# Nanobody substitutions against an Actinoplanes anti-sigma factor antagonist

This site asks a binder to cover exposed, greasy helix faces that are interrupted by serines and bordered by charged residues. Burying nonpolar surface is generally favorable, but stripping water from a polar group carries a cost unless that group finds a new partner. The target is an anti-sigma factor antagonist from Actinoplanes, or possibly one domain of it.

Target sequence: MTTAPQWSAHVTEEGDTNTVALTGELDLLVADELTQLLITRLDRPGTVRVIADLTAVTFLDSAALGSLIVAYRHAQETGERFTLANPTRPVRRILDISGVYDILTDAA

Starting nanobody (VHH): QVQLQESGGGLVQAGGSLRLSCAASGTISSFFLIGWYRQAPGKERELVAGIVLEILEKYADSVKSRFTISRDNAKNTVYLQMNSLKPEDTAVYYCAAIAGIEDDPDYWGQGTQVTVSS

Folding the sequences together gives this model.
């Protein structure tokens, strides 16, 4: 049986900025792989900023939110910048409830 | 079932410091948030500081740079270090925890009074 992937990522590198366009449902099943992907982007030589583009993300649970927070924390520790962009309404609600929207989007 | 017990409150002069402790016990799993709320007379409870998903510390704007939240996993204890205290910080301080992604805490301590005199 073949099913569509639960999620996917497409990375675009422009200068010192890596944009990771995430698609699909981000939950416990993908959290470890998502963390590894984001950390790998942050650890690339010459990277100053990683942006997780959430335009196509339809679902986010606490485990996947944890992956985003781990990436943010890693960026803080290494002097880089990690931000989220374009959260959908359901994802924005999760970021608002958790109280991390401003921290993770540079809105403050 | 989780029980939260605060300690460390008291009376302190403005500019002084206090450290609050919150010991957690019971059937403990990862919390979405564990931290400190406060309620001043005539006001609603407000989040002061919390640890999101055991990773990210967050603070109310009114206490940033003056308060520090931390935890000791071995003791299952969360601390609030309060420096440069102001009379406006006078309140009952509650340890609280949110189990899942939701607005309000599922678990509350009994509270500990902090009074800051001028």
């Amino acid at each position: 049986m073949t099913t569509a992937p639960q999620w996917s990522a497409h990375v675009t590198e422009e200068g010192d900025t890596n944009t990771v366009a995430l698609t699909g449902e981000l939950d416990l099943l993908v959290a470890d792989e998502l963390t590894q992907l984001l950390i790998t982007r942050l650890d690339r030589p010459g990277t100053v900023r990683v942006i997780a583009d959430l335009t196509a993300v339809t679902f986010l649970d606490s485990a996947a939110l944890g992956s985003l927070i781990v990436a943010y924390r890693h960026a803080q520790e290494t002097g880089e910048r990690f931000t989220l962009a374009n959260p959908t309404r359901p994802v924005r609600r999760i970021l608002d409830i958790s109280g991390v929207y401003d921290i993770l989007t540079d809105a403050a | 079932q989780v029980q939260l017990q605060e300690s460390g409150g008291g009376l302190v002069q403005a500019g002084g410091s206090l450290r609050l402790s919150c010991a957690a016990s019971g059937t403990i799993s990862s919390f979405f948030l564990i931290g400190w709320y406060r309620q001043a007379p005539g006001k609603e409870r407000e989040l002061v500081a919390g640890i999101v998903l055991e990773i990210l510390e967050k603070y109310a704007d009114s206490v940033k740079s003056r308060f520090t939240i931390s935890r000791d996993n071995a003791k299952n204890t969360v601390y609030l270090q309060m420096n440069s205290l102001k009379p406006e910080d006078t309140a009952v301080y509650y340890c609280a925890a949110i189990a899942g992604i939701e607005d309000d805490p599922d678990y509350w301590g009994q509270g500990t009074q902090v009074t800051v005199s001028s």

Every structure and binding effect here is computed from a model of the complex, and none is measured. Numbering runs sequentially along each chain and follows no antibody scheme.

At the start, the binder's F32 in CDR1 lies against target L65 and S98, while I101 in CDR3 meets target S62, I94 and I97. CDR2 spans the target surface from L65 and I69 to V100. Each round modifies the current lead, initially this design, and is judged against it.

## Round 1: F32T and I55W

The pair is expected to hurt, and the starting design stays. The model cannot place the variant reliably, so nothing can be said about new contacts. Threonine offers less surface than F32 to target L65 and S98, and tryptophan may be too bulky where I55 meets target I69 and R73. Either could be responsible.

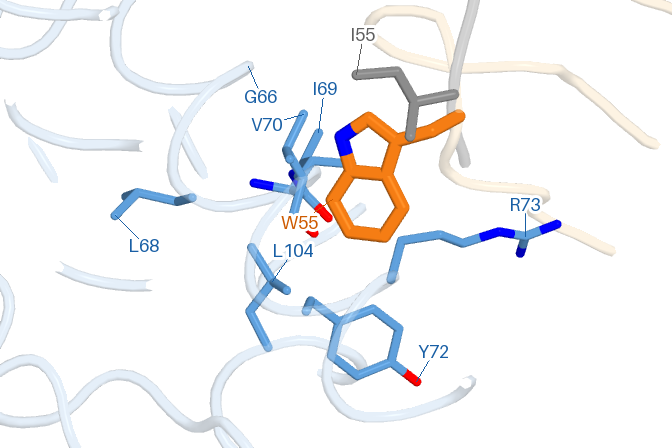
I55W, laid onto the earlier design's pose near target I69, Y72 and R73, with the old side chain gray, the new one orange and target residues blue. The close-ups each come from a single predicted structure, whose polar contacts are dashed; the text counts only contacts that most of the models share.

## Round 2: K58V and D106H

This variant ranks higher and becomes the current lead. In CDR2, K58 hydrogen-bonds to the target's S98 backbone, whereas valine rests against target G99 and V100, plausibly a better match for that nonpolar patch. The gain comes despite the loss of a salt bridge from binder E57 to target R73. Position 106 in CDR3 has no persistent contact with either side chain, but its contribution cannot be separated.

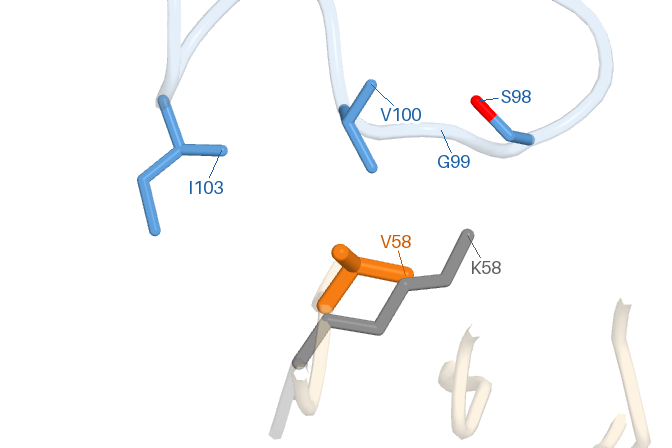
K58V beside target S98, G99 and V100.

## Round 3: I55L

I55L is predicted to be advantageous and is carried forward. Isoleucine contacts target I69 and makes a backbone hydrogen bond to target R73. Leucine keeps I69 and adds target G66, while binder L53 now reaches target S62. Glycine leaves a hollow on a helix face, and leucine, branching farther from its backbone, may fill it better.

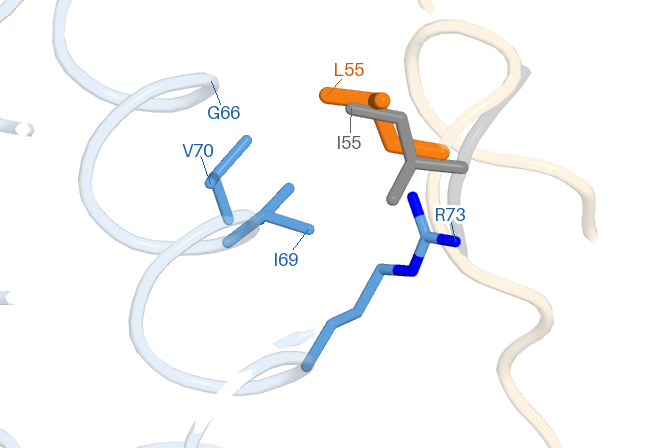
I55L with target G66, I69, V70 and R73.

## Round 4: E102L

This substitution is predicted to be tolerated, with essentially no change in rank, and is not adopted. In CDR3, E102 only grazes target I94, and leucine only grazes target R93 and I94. Neither appears engaged enough for its chemistry to matter.

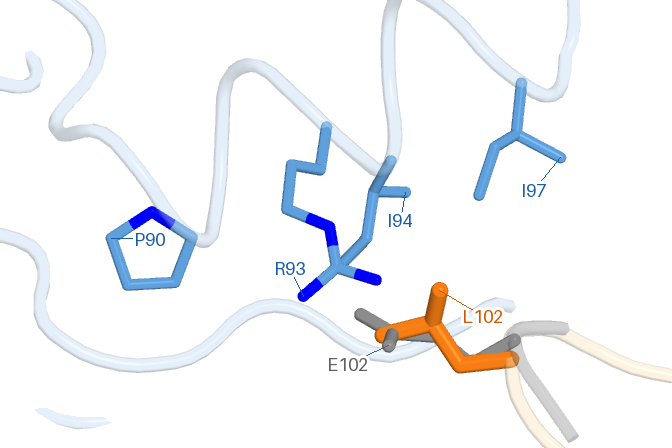
E102L near target R93, I94 and I97.

## Round 5: V52Q

V52Q is expected to be a much weaker binder and is dropped. The CDR2 valine nestles among target I69, S98 and V100, and with glutamine there is no dependable model of the complex. A longer, polar side chain probably fits poorly in this largely nonpolar space.

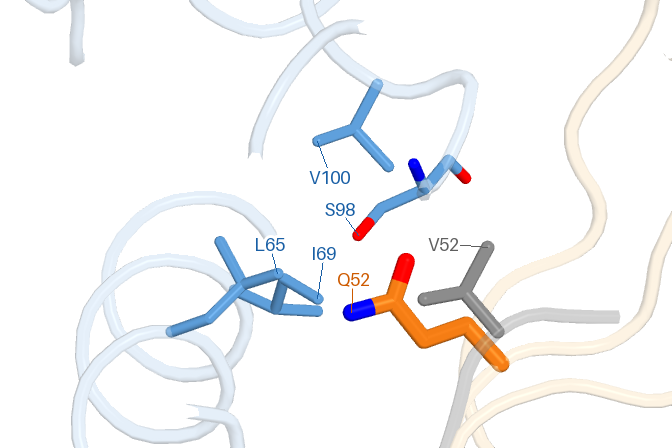
V52Q among target L65, I69, S98 and V100.

## Round 6: F32D and E54S

Together these are expected to help, and both enter the current lead. The ring of F32 covers target S62, L65 and S98, whereas aspartate just brushes S62. Position 54 in CDR2 holds no lasting contact before or after.

Elsewhere, binder I101 gains target S98, and binder E102 hydrogen-bonds to the target's S62 backbone, although it also approaches the like-charged target D61. Removing the ring may let CDR3 settle closer, but neither substitution is tested alone.

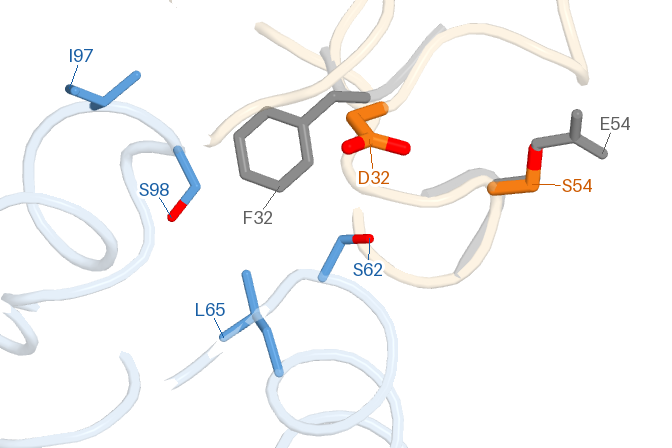
F32D and E54S, with target S62, L65, I97 and S98.

## Round 7: V52P

Proline here is predicted to be highly damaging, so valine stays. Its contacts with target I69, S98 and V100 again give way to an uncertain pose. Proline is nonpolar, but it constrains the backbone and lacks an amide hydrogen. Taken with V52Q, this suggests that the position needs valine's shape and backbone geometry as well as its hydrophobicity.

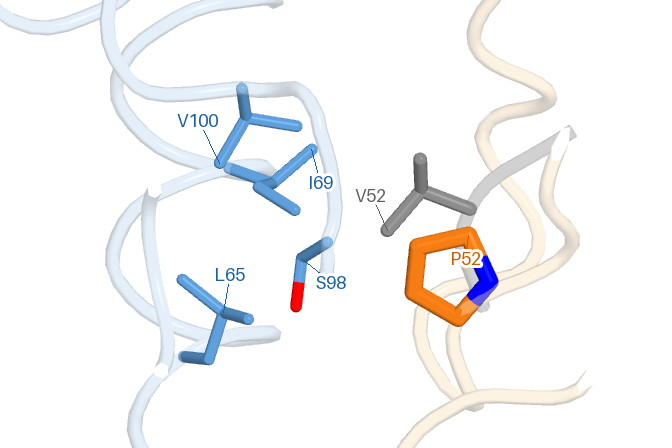
V52P with target L65, I69, S98 and V100.

## Round 8: D32P and E102D

The variant ranks far lower and is set aside. Proline, like D32, makes only glancing contact with target S62. The shorter acid at 102 loses glutamate's contact with target D61 and its bond to the S62 backbone, merely skimming target F59 and I94. Binder I101 also loses target S98. Shorter reach, a distorted CDR1 or both could explain the result.

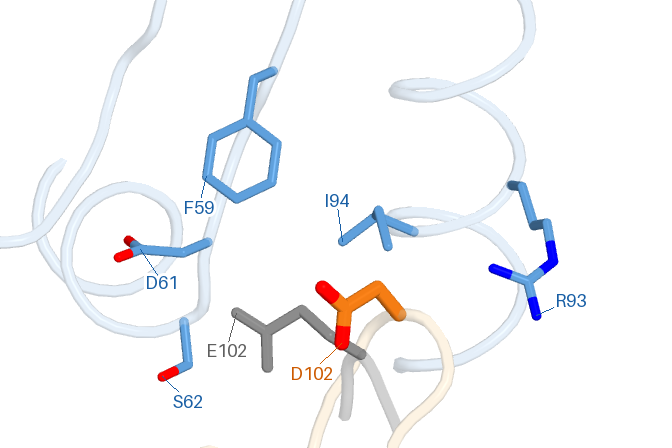
E102D near target F59, D61, S62 and I94.

## Round 9: D32T

D32T is expected to hurt, and aspartate is retained. Threonine lightly touches target L65 and S98 as well as S62, but the CDR3 contacts gained in round 6 disappear, including the hydrogen bond from binder E102. Position 32 seems to act partly through how CDR3 sits, and simply being small is not enough.

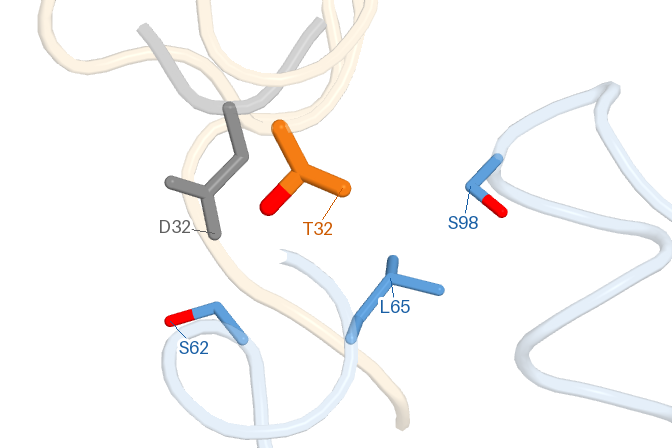
D32T beside target S62, L65 and S98.

## Round 10: D32Y and L56A

This combination is expected to be a far weaker binder, leaving the current lead unchanged. No reliable pose emerges. Alanine removes most of the CDR2 side chain that lies on target I69 and Y72, while tyrosine puts a ring back near target S62. Lost packing and crowding are both plausible causes.

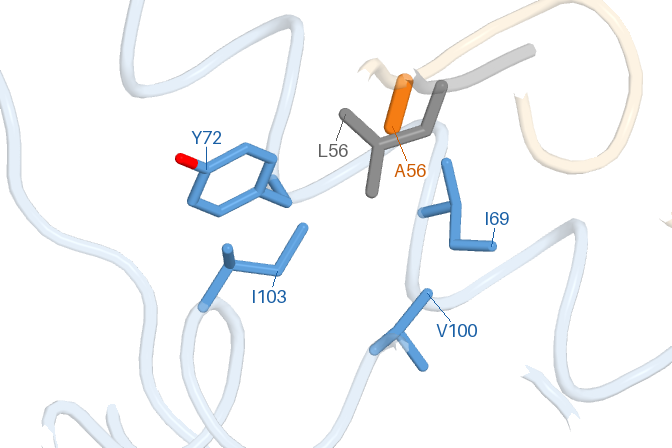
L56A with target I69, Y72, V100 and I103.

## Round 11: L55K and D104R

The two are predicted to be severely damaging, and neither is kept. Lysine preserves leucine's contacts with target G66 and I69 and makes a backbone hydrogen bond to target R73. In CDR3, D104 forms a salt bridge with target R93, while arginine finds no stable partner. Binder E102 also loses its bond to the target's S62 backbone. Both substitutions bring positive charge toward target arginines, so either may be at fault.

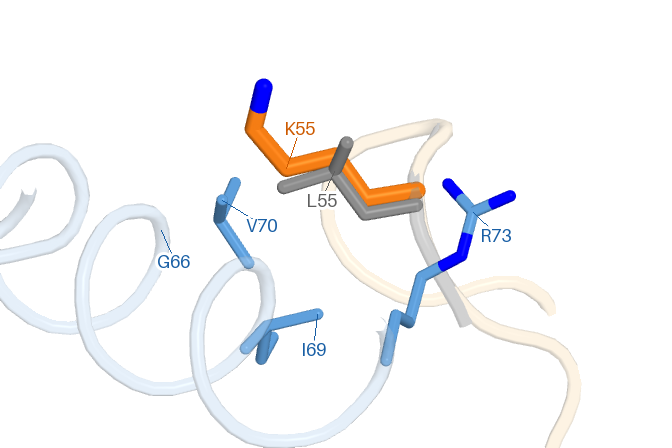
L55K against target G66, I69, V70 and R73.

## Round 12: I101L

I101L ranks higher and joins the current lead. Isoleucine contacts target I94, I97 and S98, and leucine keeps only S98 in this model. However, binder D32 now hydrogen-bonds to target S62. The benefit may come from a shift that positions this bond, since direct packing does not account for it.

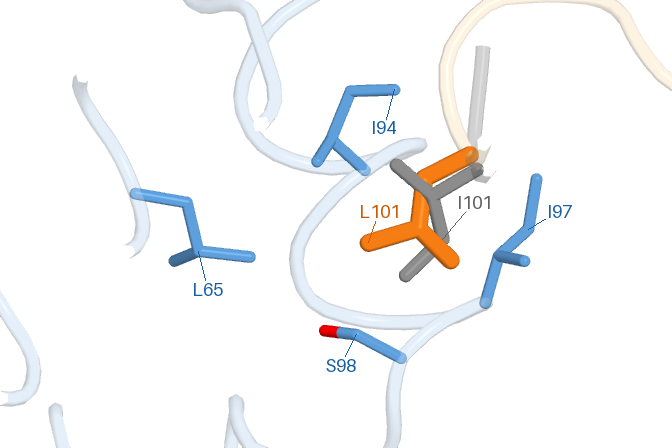
I101L with target L65, I94, I97 and S98.

## Round 13: E102L

On this newer background, E102L is again predicted to be tolerated without a gain, so glutamate stays. E102 now hydrogen-bonds to target S62, including its backbone, but sits against the acidic target D61. Leucine gives up those bonds, removes the like-charge pairing and lies against target F59, D61 and I94. The gains and losses appear to cancel.

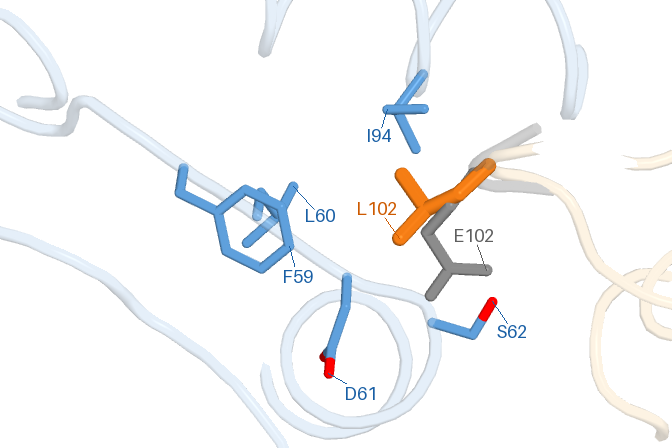
E102L beside target F59, D61, S62 and I94.

## Round 14: L33I

L33I is expected to be a weaker binder and is not retained. The CDR1 leucine scarcely reaches target I97 and S98, whereas isoleucine contacts both more fully, so the contacts do not explain the decline. Branching next to the backbone may strain the nanobody locally.

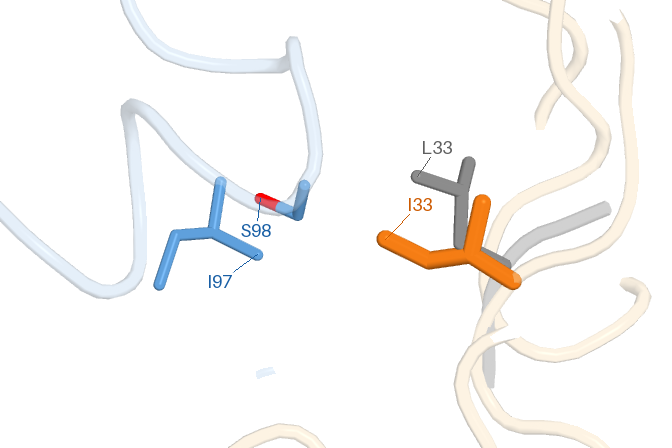
L33I near target I97 and S98.

## Round 15: A99P and E102L

The pair is predicted to be advantageous and becomes the current lead. L102 again trades the hydrogen bonds to target S62 for packing on target F59, D61 and I94. Binder L55 gains target V70, and binder V58 loosens from target V100. Neither alanine nor proline at binder position 99 holds a contact.

Because E102L alone is neutral on the same lead, the gain seems to require P99, by itself or with L102. Proline may stiffen CDR3 in a suitable shape.

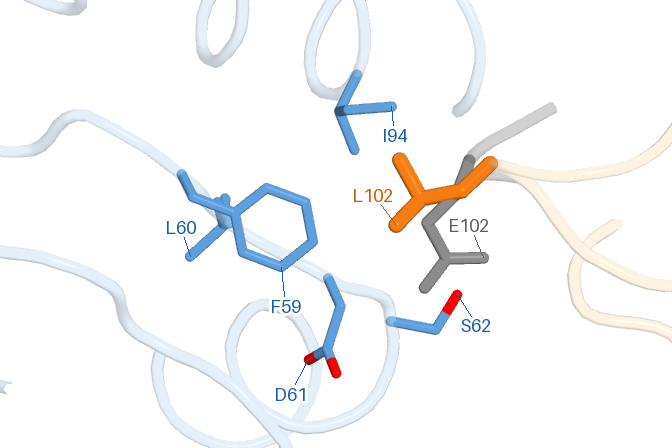
E102L with target F59, L60, D61, S62 and I94.

## Round 16: V58Q

V58Q ranks lower, and valine remains. V58 sits only loosely by target S98, G99 and V100. Glutamine touches G99 and restores the hydrogen bond to the S98 backbone that lysine makes at the start, but the binder's V52 loses its contact with S98. A long polar side chain here may disturb neighboring packing by more than its bond is worth.

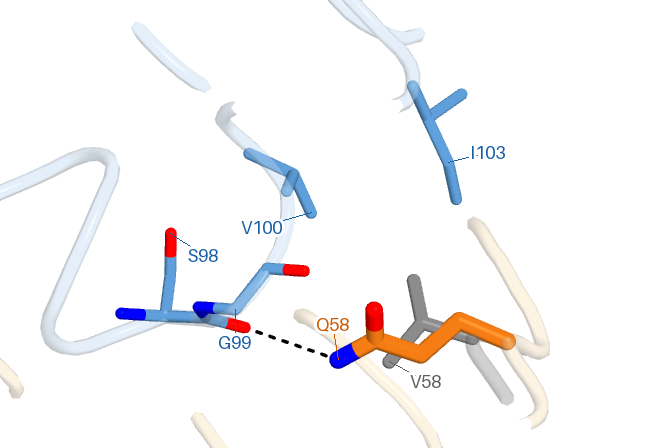
V58Q beside target S98, G99 and V100.

## What this target wants from a binder

The best design is the lead from round 15, carrying F32D, E54S, I55L, K58V, A99P, I101L, E102L and D106H. It ranks far higher than the start, and its interface is modelled with confidence.

Final sequence: QVQLQESGGGLVQAGGSLRLSCAASGTISSFDLIGWYRQAPGKERELVAGIVLSLLEVYADSVKSRFTISRDNAKNTVYLQMNSLKPEDTAVYYCAAIPGLLDDPHYWGQGTQVTVSS

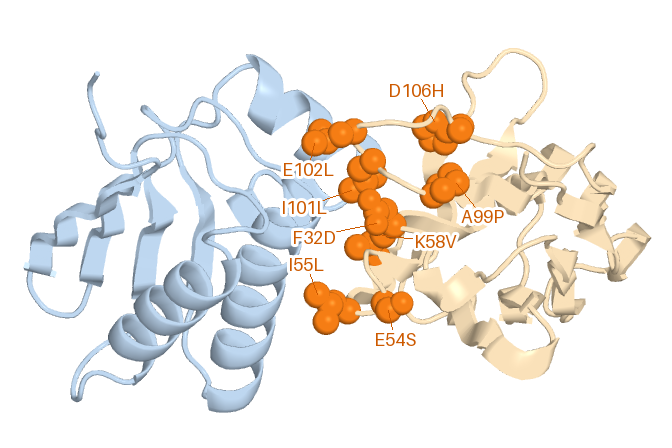
The final complex, with the target pale blue, the binder pale orange and side chains that differ from the start as orange spheres.

The predictions favor an aliphatic surface on CDR2. Binder V52 sits on target S98 and V100, L53 on S62 and L65, L55 on G66, I69 and V70, and L56 on I69 and Y72. L55 also makes a backbone hydrogen bond to target R73. At binder position 58, valine is preferred to a long polar residue.

In CDR3, the predictions favor leucine at 101, which in the final model covers target I94, I97 and S98. L102 lies on target F59, D61 and I94 and brings a gain only in the design that also carries P99. In CDR1, aspartate at 32 supplies a hydrogen bond to target S62 and is preferred to threonine.

The clearest substitutions to avoid are glutamine or proline at 52, followed by D32T, L33I and V58Q. Shrinking L56, shortening E102, putting tryptophan or lysine at 55, putting proline or tyrosine at 32, and reversing the charge of D104 all deserve caution, though each is tested only in a pair. Added contacts alone are a poor guide here, since the predictions appear to depend on how well the loops fit together against the target.